User: A phenylalanine flanked by acidic side chains marks a site on the SB domain of human tumor susceptibility gene 101 protein. How does this antibody Fv engage it?

Target: APLYKQILNLYAEENAIEDTIFYLGEALRRGVIDLDVFLKHVRLLSRKQFQLRALMQKARKTAGLSDLY

Starting Fv: VH: EVQLVESGGGLVQPGGSLRLSCAASGFTFSDYDMNWVRQAPGKGLEWVGEISKPRHGGTTHYAESVKGRFTISRDDSKNSLYLQMNSLKTEDTAVYYCARFYSFTYPYSDPHDLEDPWGQGTTVTVSS VL: DIVMTQTPLSLSVTPGQPASISCKSSQSLLYSPGVYALNWVLQKPGQSPQRLIYEASKRDSGVPDRFSGSGSGTDFTLKISRVEAEDVGVYYCMQNLLQPTFGQGTKLEIK

Co-folded model of the target and the binder:
């Protein structure tokens, strides 16, 4: 069903953001980037994550699934 | 229903070694980063270290006070977290907790993802 | 590391009176609009720590509404509107924007 496929795609995109934030954290610890650069990128990614979570909440509600929030 | 149970604490002499275990249940252990936190008698909480989920390579990070002496590992087939403590000092005397900390960077798929379960703690005493 | 500084470190309160605990971080804990990576943790005497508040202001299930968290950026506050005997313990703020770090703790006692 298209709605369940949308939910899967949203979940996959959130996982990609989580992975990116993790590796930014590793880059910070290795000194490849500084704290200001790290926080700038995390905050950009978190704006996208916020949008994805809003879409996920709506999609799950439309599909009759439990609201996690 | 989510539970963390530490074991392996005891009395040990300075310079000795001890291995702590944490048995996890009620959640998919391999989906989560795990942490050790300690508390010296009469003192506050001190983060000891973390180990990332297998998807992130099981990468470990440690507080400066324990780096080089402590090693965190996990066995996801046994839902278990470990803390190997070597070259123990008297200042390592503490109650040791395992904990799972919620991160808002994680995708939410389960109400339990929002929880911060802590174990009951296991006591390590380092004295001669 | 992000340093967390709590004030006061000790608090003695008459039952029924309010209590307020401050926590300051060395860096902004802003993650996304309206979301701060700041938690409040209570350790009651003889017990394991337990989280009360996450994302600066959200109460965990079962936490009474007399507990409220607020703040933004680097400055955060936990308030207890009317302290009860069961509220005694040590309160810690904790950040999880990066690897977790804790404040020094605030011991709450009843007068």

Advisor: The structures here are computed, so every effect on binding is a prediction rather than a measurement. HC and LC mark the antibody's heavy and light chains, each numbered sequentially; residues without either label belong to the target.

That phenylalanine, Phe22, lies against HC Ser52 and HC His56 in CDR-H2. Nearby, HC Lys53 and HC Arg55 form salt bridges with Glu18 and Asp19, respectively. The CDR-H3 backbone hydrogen-bonds to Gln49 and Arg53, while the light chain covers a largely hydrophobic stretch around Phe38 and reaches Ser46.

User: Are HC R55Q, HC F104R and HC Y106W together an improvement or a regression?

Advisor: A predicted regression, so the starting design stays the baseline. HC Gln55 hydrogen-bonds to Asn15 and Asp19 but cannot keep arginine's salt bridge. In CDR-H3, HC 104 loses its backbone bond to Arg53, although HC Trp106 gains contact with Phe50. No single substitution can be blamed.

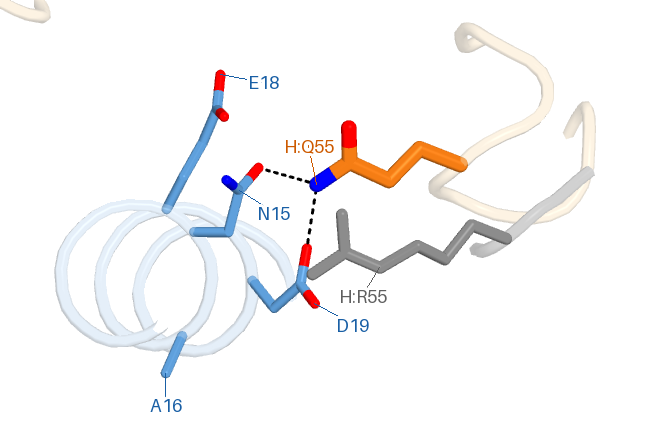
HC R55Q near Asn15 and Asp19, with the old side chain gray, the new one orange and target residues blue. Each close-up shows one of several predicted models, with close polar atoms joined by dashes; only those that persist from model to model count as bonds in the text.

User: Can I order HC Y108R without worrying about losing binding?

Advisor: Yes, predicted binding improves, and this becomes the baseline. The CDR-H3 tyrosine only grazes the target. Arginine rests against Arg53, Leu68 and Tyr69, and its backbone hydrogen-bonds to Glu14. The closer fit presumably outweighs having a positive charge beside Arg53.

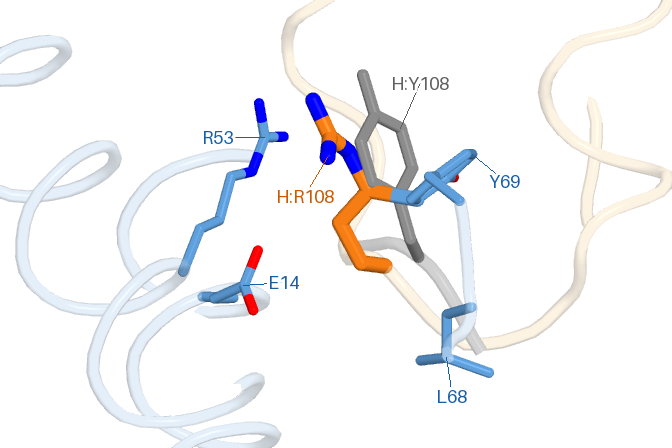
HC Y108R among Glu14, Arg53, Leu68 and Tyr69.

User: Does adding HC P107R make it hold the target more tightly?

Advisor: Seemingly not; the modelled grip loosens. This CDR-H3 proline nestles against Tyr11, Glu14, Asn15 and Glu18. Arginine reaches Tyr69 but leaves Asn15 and Glu18, suggesting that a compact fit matters more here than a charge opposite to the glutamates. Proline stays.

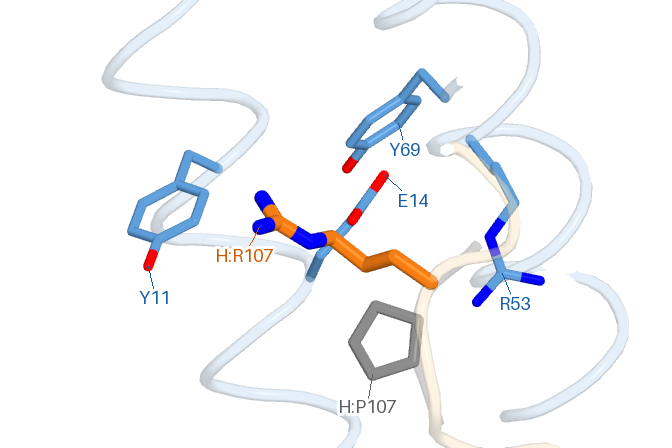
HC P107R near Tyr11, Glu14 and Tyr69, with the old binder overlaid on the new pose.

User: What consequence do HC T105S, HC R108P and LC G34N have together?

Advisor: Predicted binding weakens, so none is kept. The pose shifts, HC Ser105 loses threonine's contacts with Glu18, Ile21 and Gln49, and HC Pro108 only brushes Arg53. LC 34, in CDR-L1, has no stable contact either way. This round cannot separate their effects.

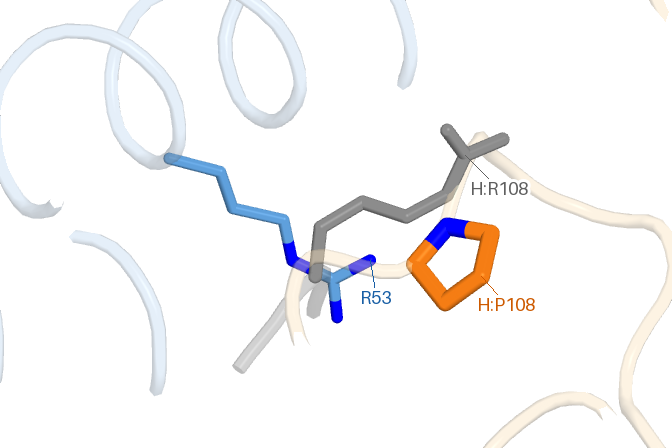
HC R108P beside Arg53, with the old binder overlaid on the new pose.

User: Describe the predicted binding consequence of HC H56Y.

Advisor: Decline. Like histidine, tyrosine lies against Glu18, Asp19 and Phe22 and hydrogen-bonds to Asp19, so its own contacts do not explain the result. The larger ring may disturb its neighbours, since HC Ser52 leaves Phe22. Histidine stays.

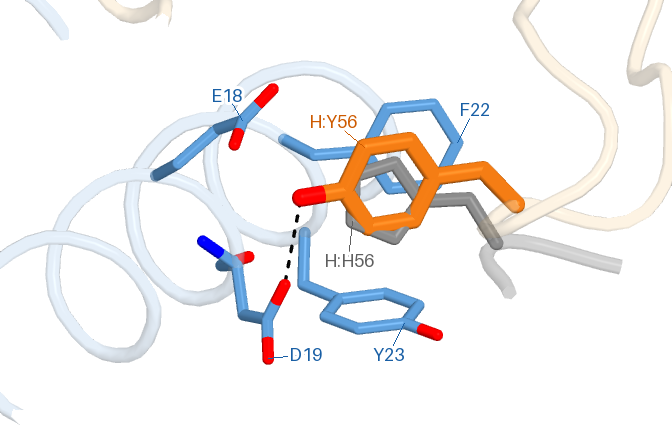
HC H56Y near Glu18, Asp19 and Phe22.

User: Could HC T105N give a tighter hold?

Advisor: No, a looser hold is expected, and the baseline stands. Asparagine keeps the Ile21 contact and the backbone bond to Gln49 but loses Glu18. Next door, the HC Tyr106 backbone lets go of Arg53. Threonine's branched shape may help seat this part of CDR-H3.

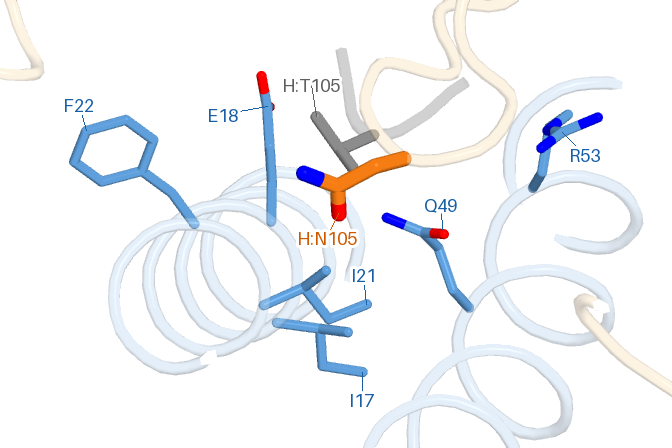
HC T105N near Glu18, Ile21, Gln49 and Arg53.

User: Is combining HC P107T, HC L114M and LC L98T an improvement or a regression?

Advisor: A large predicted regression, so all are dropped. HC Thr107 retains only Glu14 from proline's contacts, and HC Met114 loses leucine's contact with Tyr69. In CDR-L3, LC Thr98 still meets Phe38. Poorer CDR-H3 packing is a plausible cause, though not an isolated one.

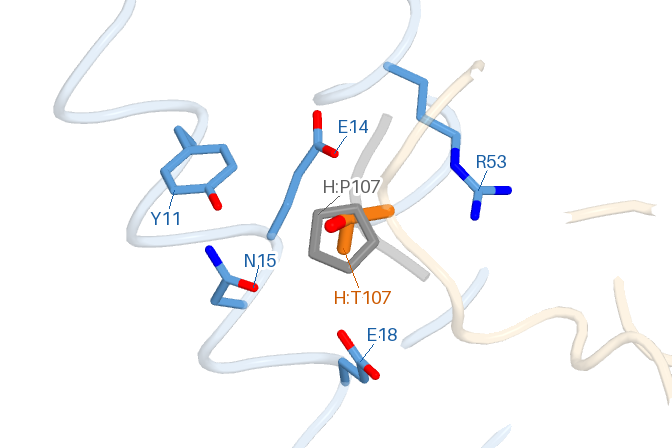
HC P107T near Tyr11, Glu14, Asn15 and Glu18.

User: Can I order HC T105L without risking binding?

Advisor: No, predicted binding drops. Leucine still touches Ile21, but the Glu18 contact and the backbone bond to Gln49 disappear, as do the neighbouring backbone bonds to Arg53. The extra bulk seems to unseat the loop, so threonine stays.

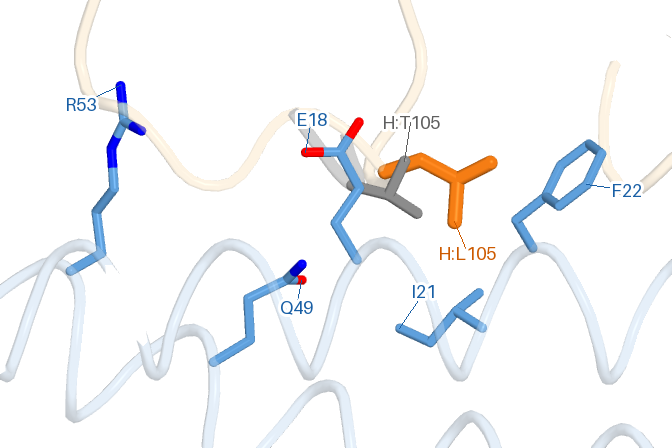
HC T105L near Glu18, Ile21, Gln49 and Arg53.

User: Does the HC H56M variant hold on more tightly?

Advisor: Seemingly not; its predicted grip loosens sharply, and it is discarded. No reliable pose emerges, so there are no new contacts to read. Flexible methionine lacks the ring and the hydrogen-bond donor that histidine presents to Phe22 and Asp19, which may be why.

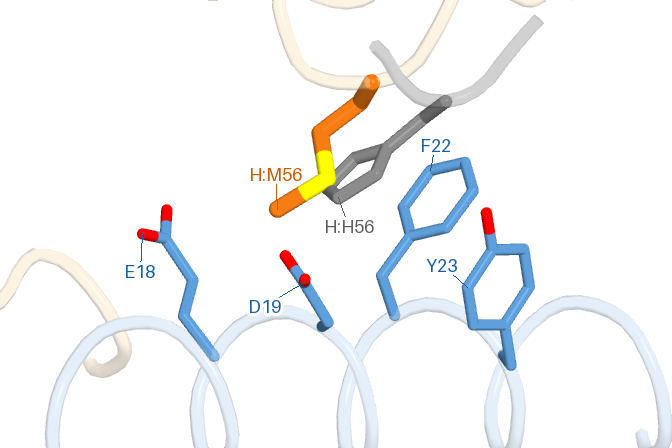
HC H56M with Glu18, Asp19 and Phe22.

User: What consequence does LC L98I have for binding?

Advisor: Predicted binding becomes stronger, and the substitution joins HC Y108R in the baseline. Isoleucine keeps the Phe38 contact and also reaches Leu28. Branching closer to the backbone may fit this hydrophobic patch better. Elsewhere, HC Asp113 gains a hydrogen bond to Tyr69.

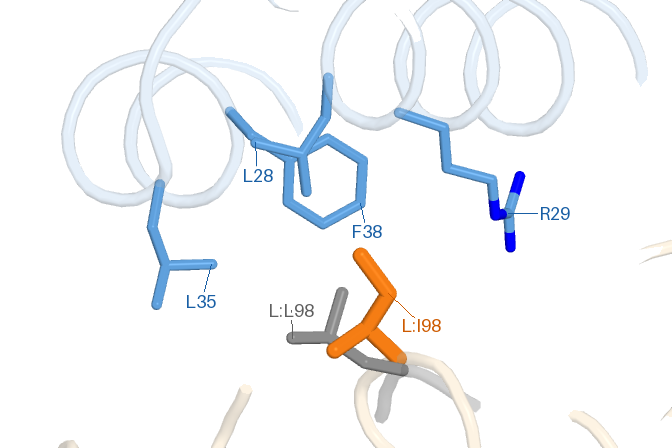
LC L98I near Leu28, Leu35 and Phe38.

User: What is predicted for HC H56V?

Advisor: Decline. It is a steep one, and the baseline stands. The complex cannot be placed with confidence. Valine is short and its side chain cannot hydrogen-bond, so it probably cannot span Asp19 and Phe22 as histidine does.

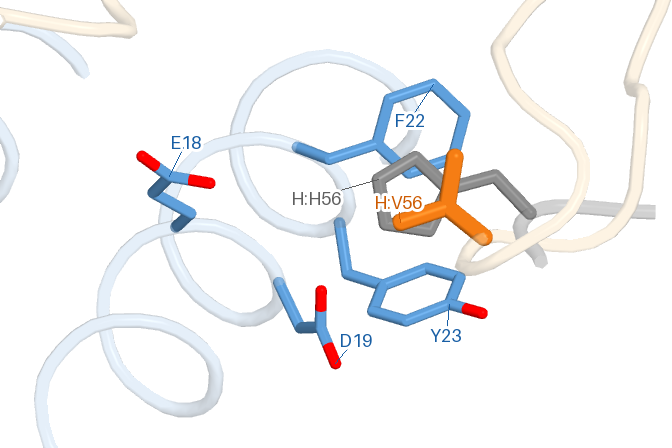
HC H56V with Glu18, Asp19 and Phe22.

User: Could HC H56V give a tighter hold alongside HC S109L and LC Q99D?

Advisor: No, a far looser hold is predicted, and none is kept. In the baseline, HC Ser109 touches Tyr11 and LC Gln99 skims Arg29, but the variant has no trustworthy pose for comparison. HC H56V alone already gives a large decline, and these partners do not rescue it.

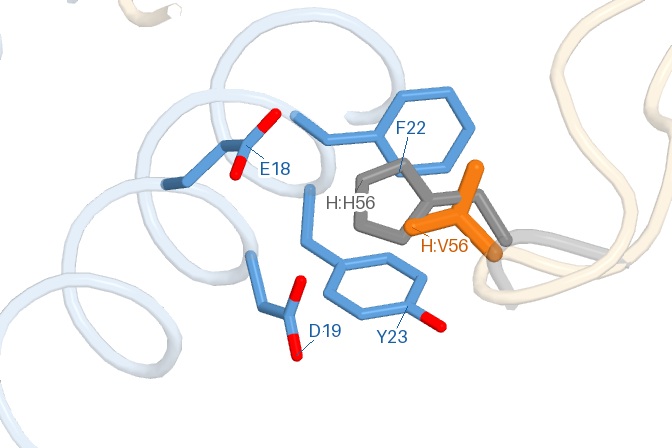
HC H56V with Asp19, Phe22 and Tyr23.

User: What about HC H56V with HC R108E and LC I98L: improvement or regression?

Advisor: A large predicted regression, leaving the baseline unchanged. Besides removing the histidine, this reverses the charge beside Arg53 and undoes the isoleucine at Leu28 and Phe38. The pose is again uncertain, so this round says little about glutamate at HC 108 itself.

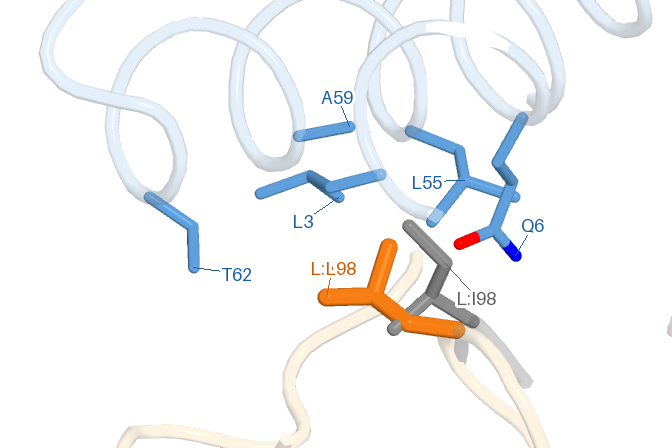
LC I98L with Leu3, Gln6 and Leu55, the old binder overlaid on the new pose.

User: Can I order HC F104H, LC Y31N and LC I98V together without losing binding?

Advisor: No, binding is expected to drop, so they are set aside. In CDR-L1, LC Asn31 hydrogen-bonds to Ser46 but loses tyrosine's contacts with Val42 and Gln49. The shorter LC Val98 no longer reaches Leu28. HC His104 keeps the backbone bond to Arg53 but not the baseline's bond to Gln49. Any of these could contribute.

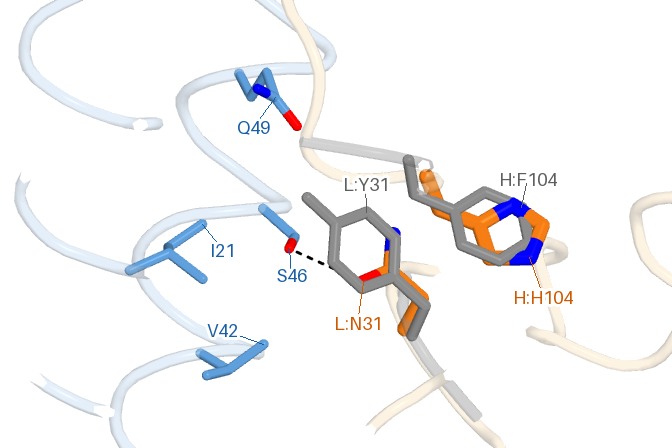
LC Y31N and HC F104H near Ile21, Val42, Ser46 and Gln49.

User: Does HC Y106Q hold the target more tightly?

Advisor: Seemingly not; the modelled grip stays similar, and the baseline keeps tyrosine. Either residue bonds to Arg53 through its backbone, which may explain why the aromatic ring is dispensable.

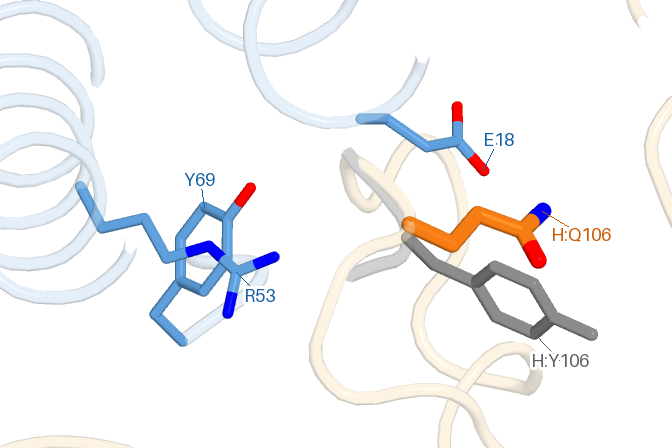
HC Y106Q near Glu18, Arg53 and Tyr69.

User: What consequence do HC R55Y, HC Y102L and HC D110W have?

Advisor: Predicted binding becomes much weaker, and none is carried forward. HC Tyr55 trades the Asp19 salt bridge for a hydrogen bond and leaves Asn15. In CDR-H3, HC Leu102 loses contact with Tyr69, while HC Trp110 spreads over Arg60, Asp67 and Tyr69. That added surface apparently cannot offset the losses, which include the backbone bonds of HC Phe104.

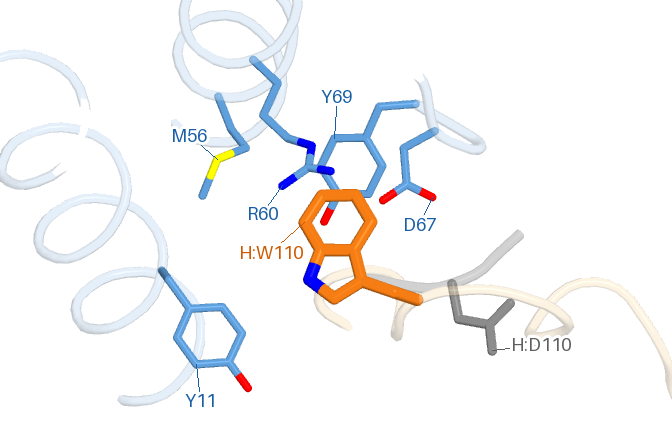
HC D110W near Arg60, Asp67 and Tyr69.

User: Give me a verdict on the predicted effect of HC T59K.

Advisor: None. The longer lysine lies against Phe22, which this CDR-H2 threonine hardly reaches, but forms no salt bridge with nearby Glu26. The extra contact brings no clear benefit, so the baseline stands.

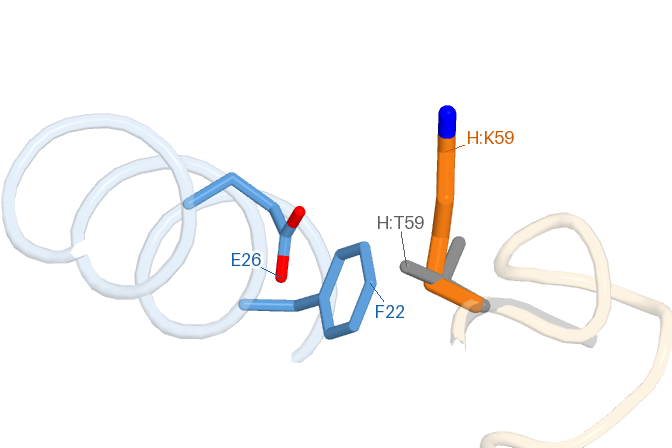
HC T59K near Phe22 and Glu26.

User: Could HC H56K, HC R108K and LC Y31H tighten the hold?

Advisor: No, the computed hold is much looser, and they are dropped. Without a dependable pose, the old contacts around Phe22, Tyr69 and Serine 46 cannot be followed. Losing HC His56 is a reasonable suspect given earlier rounds, but lysine there is not tested alone.

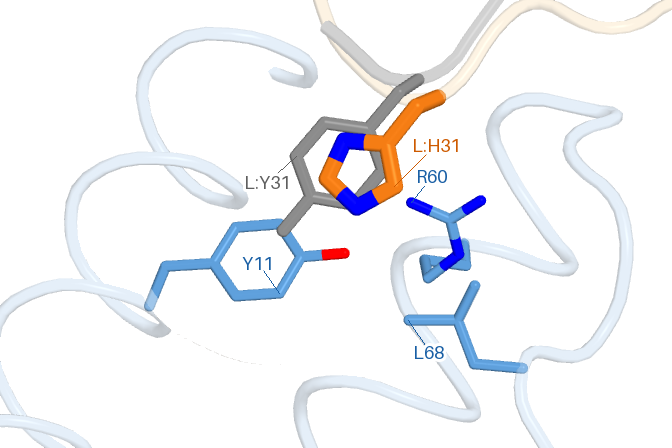
LC Y31H with Tyr11, Arg60 and Leu68, the old binder overlaid on the new pose.

User: Are HC Y106Q, HC R108P and LC Y31Q an improvement or a regression over the baseline?

Advisor: A predicted improvement, and all are kept. HC Pro108 preserves the packing against Arg53, Leu68 and Tyr69, giving up a hydrogen bond to the Tyr69 backbone but removing the like charge beside Arg53. HC Gln106 loses its backbone bond to Arg53, and LC Gln31 holds Ser46 while releasing Val42 and Gln49. Meanwhile, HC Phe104 settles against Ser46, Phe50 and Arg53.

Less repulsion and a better seated phenylalanine could explain the gain, but no substitution earns the credit alone. HC Y106Q is neutral by itself, and HC R108P also appears in a variant predicted to bind more weakly.

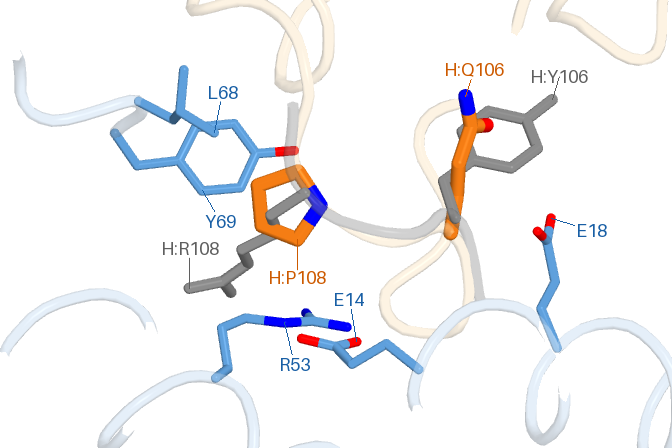
HC R108P and HC Y106Q near Glu18, Arg53, Leu68 and Tyr69.

User: Which design comes out best overall?

Advisor: This latest one, which is predicted to bind far better than the start. Relative to the starting sequence, it carries HC Y106Q, HC Y108P, LC Y31Q and LC L98I.

Final Fv: VH: EVQLVESGGGLVQPGGSLRLSCAASGFTFSDYDMNWVRQAPGKGLEWVGEISKPRHGGTTHYAESVKGRFTISRDDSKNSLYLQMNSLKTEDTAVYYCARFYSFTQPPSDPHDLEDPWGQGTTVTVSS VL: DIVMTQTPLSLSVTPGQPASISCKSSQSLLQSPGVYALNWVLQKPGQSPQRLIYEASKRDSGVPDRFSGSGSGTDFTLKISRVEAEDVGVYYCMQNLIQPTFGQGTKLEIK

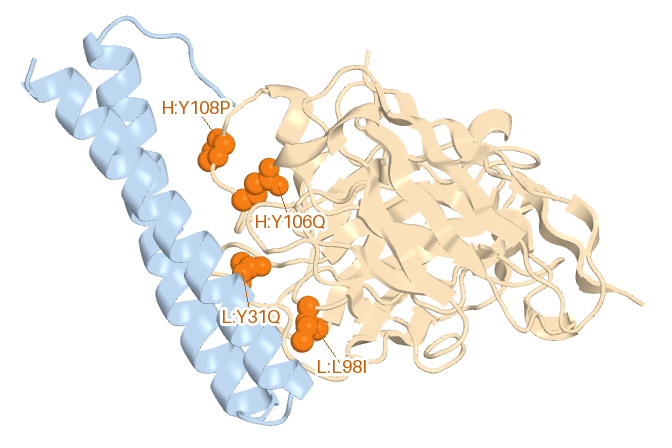
The final complex, with the target pale blue, the binder pale orange and side chains that differ from the start as orange spheres.

User: So what does this target want from a binder?

Advisor: At Glu18, Asp19 and Phe22, the predictions favor keeping the positive HC Lys53 and HC Arg55 and, above all, HC His56, whose small ring both packs and hydrogen-bonds.

In CDR-H3, they favor compact residues: HC Thr105 against Ile21 and HC Pro107 against the helix from Tyr11 to Glu18, with backbone bonds to Gln49 and Arg53. The best design also keeps an aromatic HC Phe104 beside Phe50. HC 108 does best when it fits against Arg53, Leu68 and Tyr69, as arginine can, or proline with suitable accompanying substitutions.

On the light chain, they favor a branched hydrophobic isoleucine at LC 98, bridging Leu28 and Phe38, and the best design keeps a hydrogen bond from LC 31 to Ser46. HC 59 and HC 106 tolerate the single substitutions tried.

The predictions argue against replacing HC His56, HC Thr105 or HC Pro107 and, less directly, against giving up the Asp19 salt bridge. A larger side chain that gains a contact while displacing established ones is generally expected to weaken binding.